# Editing a nanobody against a Clostridium glycerophosphodiester phosphodiesterase

Target, Clostridium glycerophosphodiester phosphodiesterase: MNILNIAHRGYSGKFDENTMIAFKKAIEYGADGIETDIQLSKDGVPVIIHDETLDRTTNGQGFVKDFTFDELKVFRTKSVGQVKELKKDVESNYTLEEIEHFNNNDGEEIPALEELLKLVAESDLKLLNLELKNSIVEYEGMEEKVLDMILKYGLMDRVIISTFNHLSLVKVRKLDSEIKLGALTETTLANVPRYLNDIKVQCYHPYFPSILNEEYMKEIKSGGIMVNPYTINTKDHMLKVIKAGVDCIITNEVELLNSILK

Starting nanobody, numbered sequentially rather than by an antibody scheme: EVQLVESGGGLVQPGGSLRLSCAASGFSISHYAMAWFRQAPGKEREFVAESGRFGSTYYGASVVGRFTMSRDDSKNTVYLQMNSLRAEDTAVYYCAALQYGSRSGEYQYWGQGTLVTVSS

Modelled complex:
Amino acid sequence: MNILNIAHRGYSGKFDENTMIAFKKAIEYGADGIETDIQLSKDGVPVIIHDETLDRTTNGQGFVKDFTFDELKVFRTKSVGQVKELKKDVESNYTLEEIEHFNNNDGEEIPALEELLKLVAESDLKLLNLELKNSIVEYEGMEEKVLDMILKYGLMDRVIISTFNHLSLVKVRKLDSEIKLGALTETTLANVPRYLNDIKVQCYHPYFPSILNEEYMKEIKSGGIMVNPYTINTKDHMLKVIKAGVDCIITNEVELLNSILK
Amino acid sequence: EVQLVESGGGLVQPGGSLRLSCAASGFSISHYAMAWFRQAPGKEREFVAESGRFGSTYYGASVVGRFTMSRDDSKNTVYLQMNSLRAEDTAVYYCAALQYGSRSGEYQYWGQGTLVTVSS
């Protein structure tokens, strides 16, 4: 069994999501891959942040697309959710090196995609899943920019480009015949193998409860489709998707998943 | 022999336009990310623009919206259209090439540069 452990927004169960420390720690703690989210700045720089706006995860406000990259570099992340709770007791939850990092930094910067690609190119990481956040905001030239940057660092064979905007996948396929593509869905999509074959996409990235249906999963796997559900954060759900025979598990909990897979 | 030769520099008034060309020989630009840099006297070299194989373009913050880079792989040439020129655009402009798959991100080939002077 060779299920890959994919760090959702980096090691986001323990470090601020979509930050360089979360990516470095995902690699350090033994993730097989990293998943992350791409937006564009006002001046067309690919940047790493999940939401179209700054408000939830940073000390900034407003739409990412309305700031230049230089302006975005001024903002700092704020800890949210589980990470905020863990940071209330750093002595119990973090190593001394991690505590020192937090003490020497007032939050983390919003990364450029280029910083992550350099990190990955210098590492043995098996897989990098780049989600284009182009379903709500229309980013002119995003597909070309991201493809050219992946090519620049020699990473075409280690990347999956995914998006909820399946028209963008069709566009990427016209630009390059071989890069792996992932169709993200929240709905239970009928006829997955036929649909993905029609648009020349290799990977299905579903919200995970749908693929717990055995007949549905059997149909998908019969088409040779790579199945990479999101977001699996509990031992109970990890065991269920493992039993379903998925190819990758996209998780906030890198160490928990490794304790189950290894 | 690998060469990048810039041309089209000169004197232009503020608000004016100028078009630079960079002709490559000894290699095919189709295998390279092509870029423009500039250096004003006493200053560090500054990124201006980059153009990739898939048709992407990137611009430095100081020039975005005013400059347009293009490439013509069939002519092995890249161009920089500079509009709304300002005094601070005065610099020697260099063409550069980065081979795809470079782990360092460093440009391997550089031209000799062409001088652009924006002055009334």

All structures and binding outcomes here were predicted by computer, and none was measured.

## Step 1: G52->N

In simulations of the complex, the G52->N variant was predicted to bind far less favorably than the starting sequence. G52, in CDR2, had only grazed target D148, and with asparagine the nanobody could not be placed reliably. There was probably little room for a side chain so near the target helix.

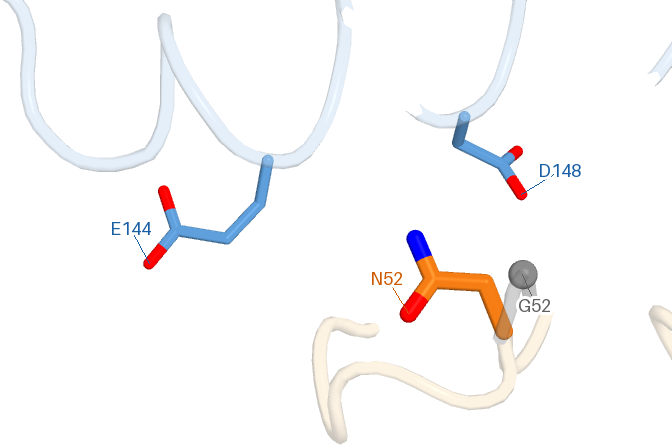
G52->N beside target E144 and D148, with the old side chain gray, the new one orange and target residues blue. These views use one predicted model apiece and draw its polar contacts as dashes; the discussion ignores those that don't recur across predictions.

## Step 2: L98->T, G101->L, G105->Y

With the CDR3 edits L98->T, G101->L and G105->Y, predicted affinity fell sharply, and no dependable pose emerged. In the parent sequence, L98 rested against target K152, G101 formed backbone hydrogen bonds with target L151 and K152, and G105 brushed target Y153. Bulk at either glycine may have displaced the loop, but the effects could not be separated.

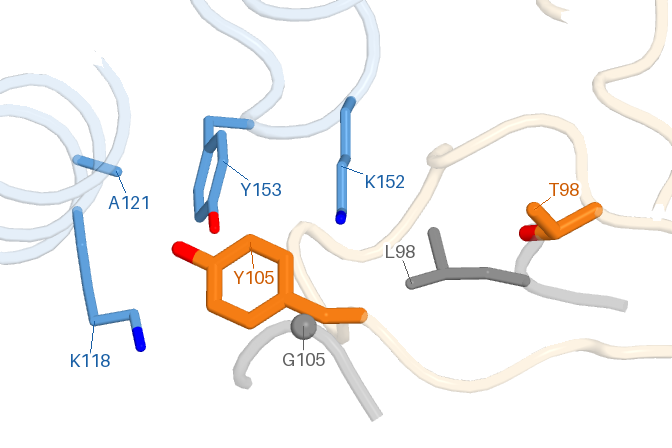
G105->Y and L98->T with target K118, A121, K152 and Y153.

## Step 3: Y58->H

Against the parent sequence, the Y58->H variant was predicted to bind more weakly. The CDR2 tyrosine had lain against target P46, K145 and M149 and hydrogen-bonded to the K145 backbone. Histidine held no lasting contact, and nanobody Y100 also lost its packing against target K152. A smaller, more polar ring apparently suited this largely nonpolar patch poorly.

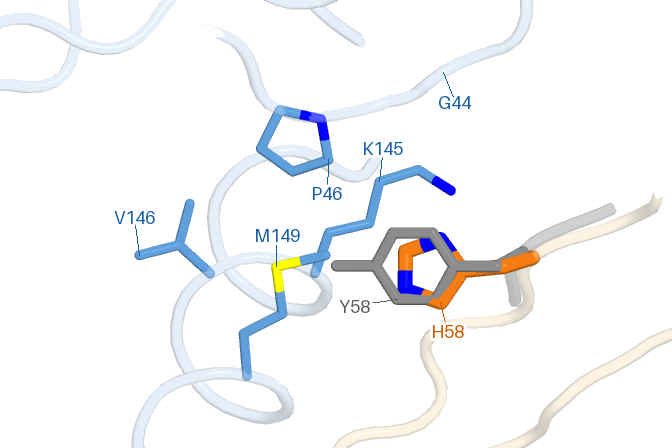
Y58->H with target P46, K145 and M149.

## Step 4: Y58->M, Q99->K

The variant with Y58->M and Q99->K was expected to bind more strongly, and it became the parent sequence. M58 gave up the tyrosine's hydrogen bond but kept target P46, K145 and M149 and added V45, plausibly because a flexible hydrophobic chain could follow that surface. In CDR3, K99 lightly touched target K152, where Q99 had made no stable contact. Either edit could have contributed.

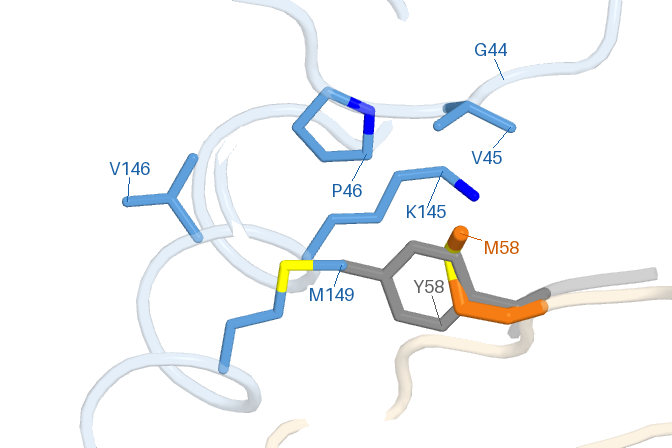
Y58->M with target V45, P46, K145 and M149.

## Step 5: F54->V

For F54->V, computed affinity declined. The CDR2 phenylalanine had spanned target E144, L147, D148, L151, L175 and D176. Valine kept the backbone hydrogen bond to D148 but no longer reached L151, L175 or D176, suggesting that this site needed a large side chain to cover its leucines.

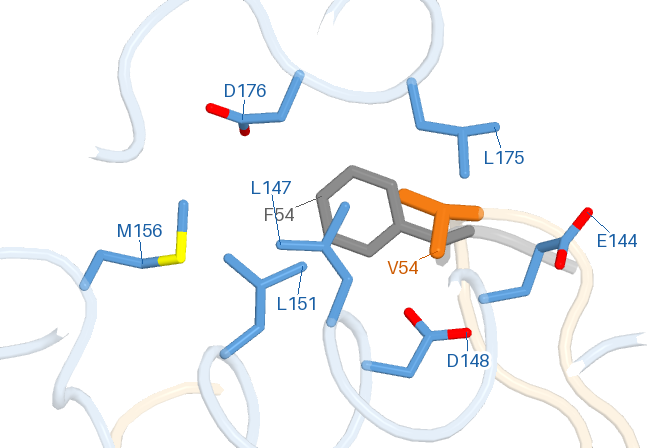
F54->V with target L147, L151, L175 and D176.

## Step 6: M58->F

The M58->F variant was predicted to roughly keep the affinity of the parent sequence, and it was not adopted. Phenylalanine retained target P46, K145 and M149 while losing V45. The patch seemed to accept a nonpolar ring about as well as methionine.

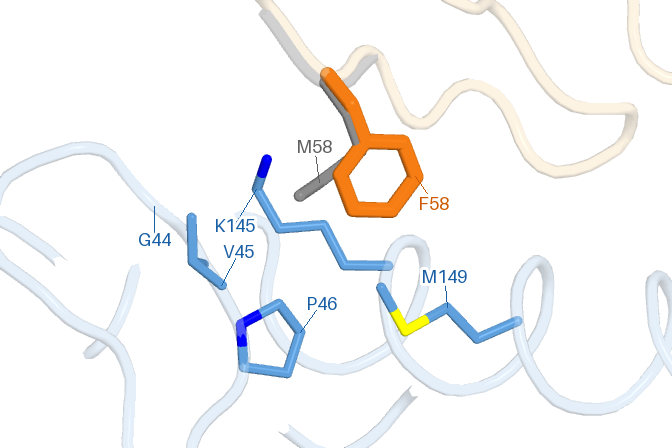
M58->F with target V45, P46, K145 and M149.

## Step 7: M58->L, Y100->W, R103->K

In the simulated complex, the variant with M58->L, Y100->W and R103->K was predicted to bind less favorably than the parent sequence. Branched L58 only skimmed the patch that methionine had covered, perhaps for lack of reach. In CDR3, W100 kept the tyrosine's contacts with target L151 and K152, while K103 lost the arginine's hydrogen bond to the target A121 backbone. No single edit could be blamed.

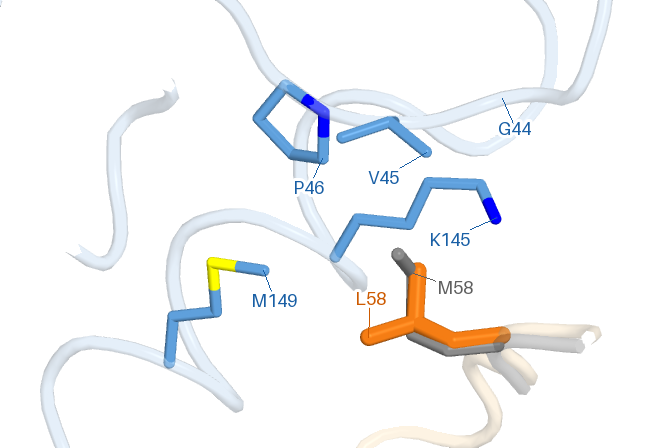
M58->L with target V45, P46, K145 and M149.

## Step 8: F54->L, Y100->D, G101->Y

As a result of F54->L, Y100->D and G101->Y, predicted affinity dropped steeply. L54 lost target E144, L175 and D176, and D100 lost target K152. Y101 lacked the glycine's backbone hydrogen bonds to target L151 and K152, and neighboring S102 lost its own bond to K152. Both loops seemed to have loosened.

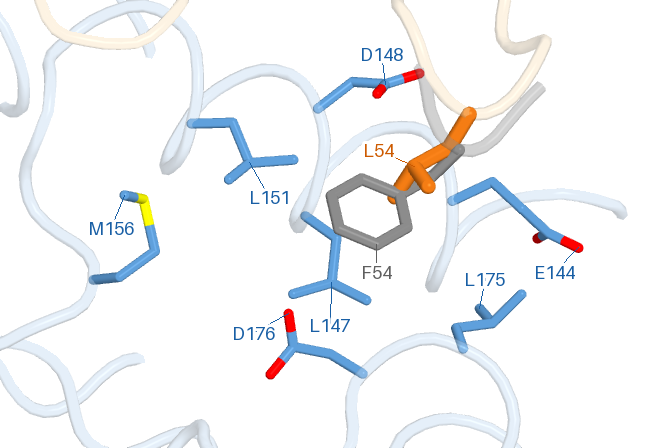
F54->L with target E144, L147, L151, L175 and D176.

## Step 9: F54->H, R103->S

Compared with the parent sequence, the variant with F54->H and R103->S was modelled as the weaker binder. H54 kept most of the ring contacts and added hydrogen bonds to target D148 and the L175 backbone. However, S103 lost the bond to target A121, R53 came off target L151, and G101 lost its backbone bonds. The new polar contacts apparently did not offset these losses.

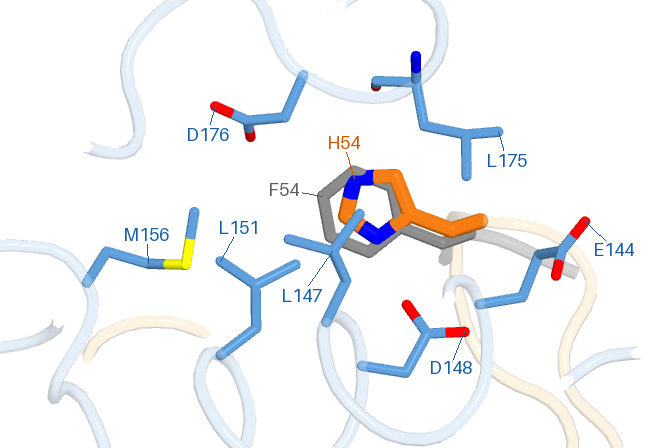
F54->H with target D148, L151 and L175.

## Step 10: G52->D, Y100->L

The variant with G52->D and Y100->L was expected to bind far more weakly than the parent sequence. Its pose was too uncertain to assign contacts. Aspartate would have put bulk and negative charge beside target D148, consistent with the crowding inferred in step 1, though replacing the Y100 ring may also have mattered.

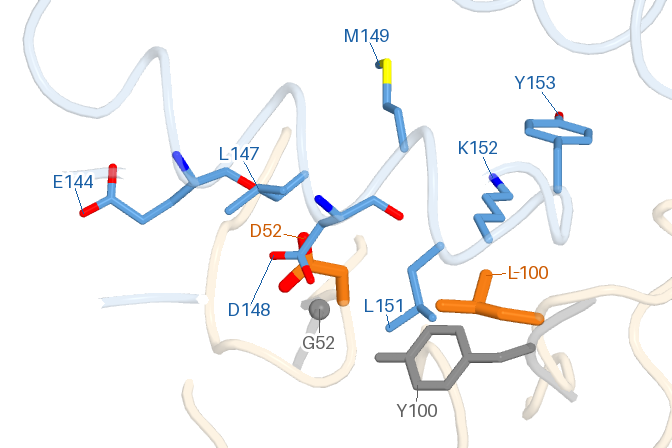
Y100->L and G52->D laid onto the parent sequence's pose, with target D148, L151 and K152.

## Step 11: G55->S, S56->D, S102->N

For G55->S, S56->D and S102->N together, computed affinity declined greatly, leaving no trustworthy pose. In CDR2, G55 had sat at the edge of target D148, while S56 had hydrogen-bonded to D148 and nestled against target E144 and K145. An aspartate between those acidic residues was plausibly repelled, although the edits were not tested separately.

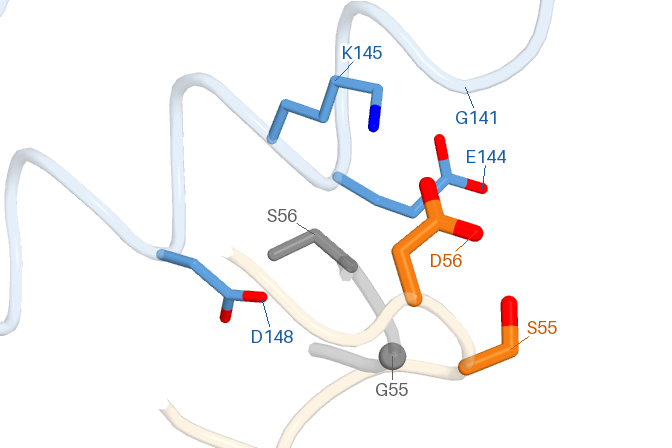
S56->D and G55->S with target E144, K145 and D148.

## Step 12: F54->Y, S56->Y, M58->Q

The variant with F54->Y, S56->Y and M58->Q was predicted to lose much of its affinity. Y54 kept the ring contacts and added a hydrogen bond to target D176. However, Y56 lost the serine's bonds to target D148, and polar Q58 found no stable partner. Nanobody T57 and V64 also let go of target K145 and D43, respectively. These losses pointed toward positions 56 and 58 without isolating either.

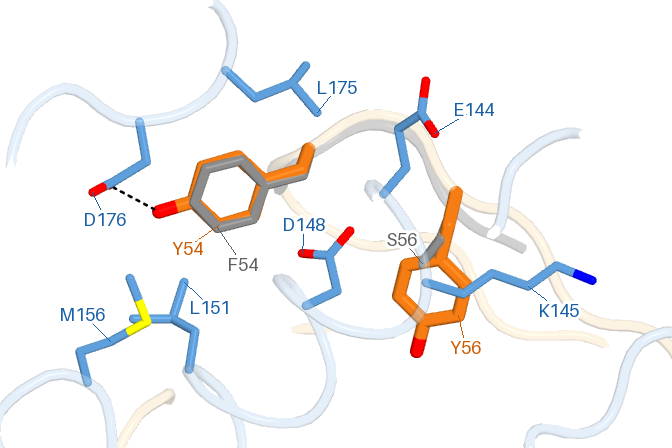
F54->Y and S56->Y with target E144, K145, D148 and D176.

## Step 13: Y100->M

In simulations, the Y100->M variant was predicted to bind less favorably than the parent sequence. Both side chains lay against target L151 and K152, so the contacts did not explain the difference.

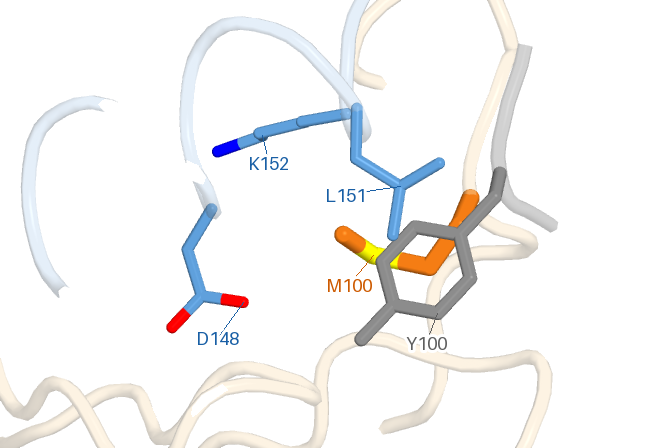
Y100->M with target D148, L151 and K152.

## Step 14: L98->V

With L98->V, predicted affinity increased, and the edit was carried forward. Valine only grazed target K152, which leucine had pressed against, so added contact was not the explanation. The smaller, beta-branched residue may have helped shape CDR3.

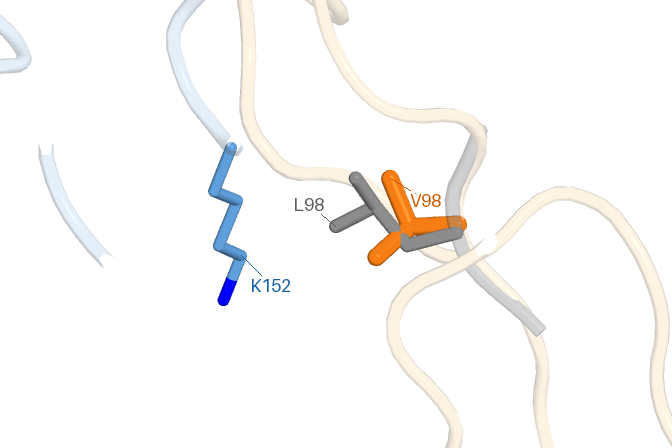
L98->V with target K152.

## Step 15: R53->Y, S102->N, R103->P

The variant with R53->Y, S102->N and R103->P was predicted to bind more tightly than the parent sequence, which it replaced. In CDR2, Y53 kept the backbone hydrogen bond to target D148 and the contact with L151. N102 preserved the backbone pairing with target K152. P103 settled against target A121, whereas R103 had by then rested on E122. Nanobody T57 lost its bond to target K145. Proline may have stiffened CDR3, but the gain belonged to the edits as a group.

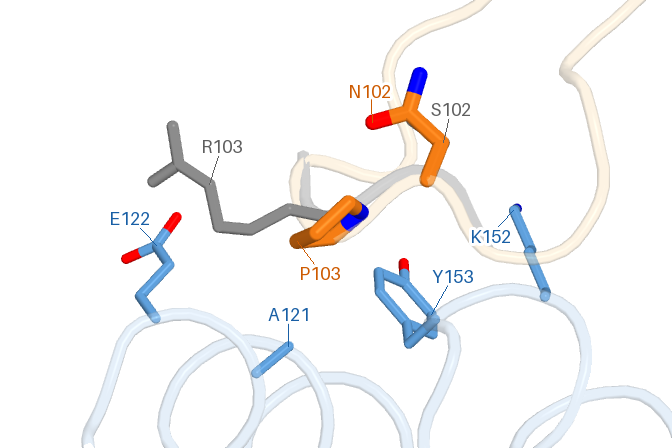
R103->P and S102->N with target A121, E122 and K152.

## Step 16: Y100->S, G101->T

The variant with Y100->S and G101->T was expected to bind much more weakly than the parent sequence. S100 stayed against target L151 and gained a backbone bond to K152, and T57 regained its bond to target K145. However, T101 lost the glycine's backbone bonds, and M58 came away from target P46 and K145. As in step 8, a side chain at 101 may have kept the backbones apart.

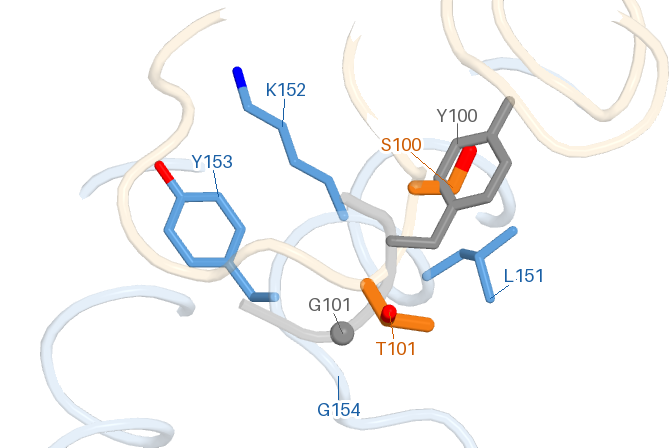
G101->T and Y100->S with target L151, K152, Y153 and G154.

## The best design and what the target favored

The best design came from step 15 and was predicted to bind far better than the starting nanobody, with a confidently modelled interface. It carried R53->Y, Y58->M, L98->V, Q99->K, S102->N and R103->P.

Final sequence: EVQLVESGGGLVQPGGSLRLSCAASGFSISHYAMAWFRQAPGKEREFVAESGYFGSTMYGASVVGRFTMSRDDSKNTVYLQMNSLRAEDTAVYYCAAVKYGNPSGEYQYWGQGTLVTVSS

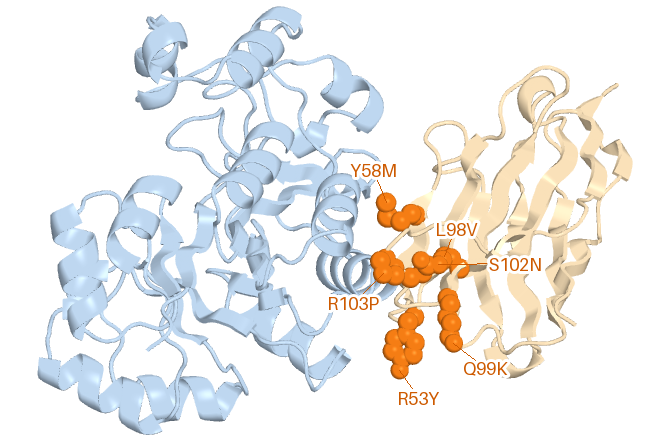
The final complex, with the target pale blue, the nanobody pale orange and side chains that differ from the start as orange spheres.

The predictions favored a nanobody that gripped the target helix from E144 to Y153 with CDR2 and CDR3. In CDR2, that meant a large aromatic at 54 over the target's leucines, a small hydrogen-bonding serine at 56 beside target D148, and methionine or phenylalanine at 58. Nanobody E50, never edited, formed a salt bridge with target K152.

In CDR3, they favored valine at 98, tyrosine at 100 and glycine at 101, with the backbone at 101 and 102 bonded to the end of the target helix. Y53, K99, N102 and P103 were supported only in combination with other edits.

The predictions argued against replacing G52, shrinking F54 or placing histidine at 58. Combined edits also cautioned against side chains at 101, acidic or bulky residues at 56, and glutamine at 58. New hydrogen bonds did not rescue variants that had lost these core contacts.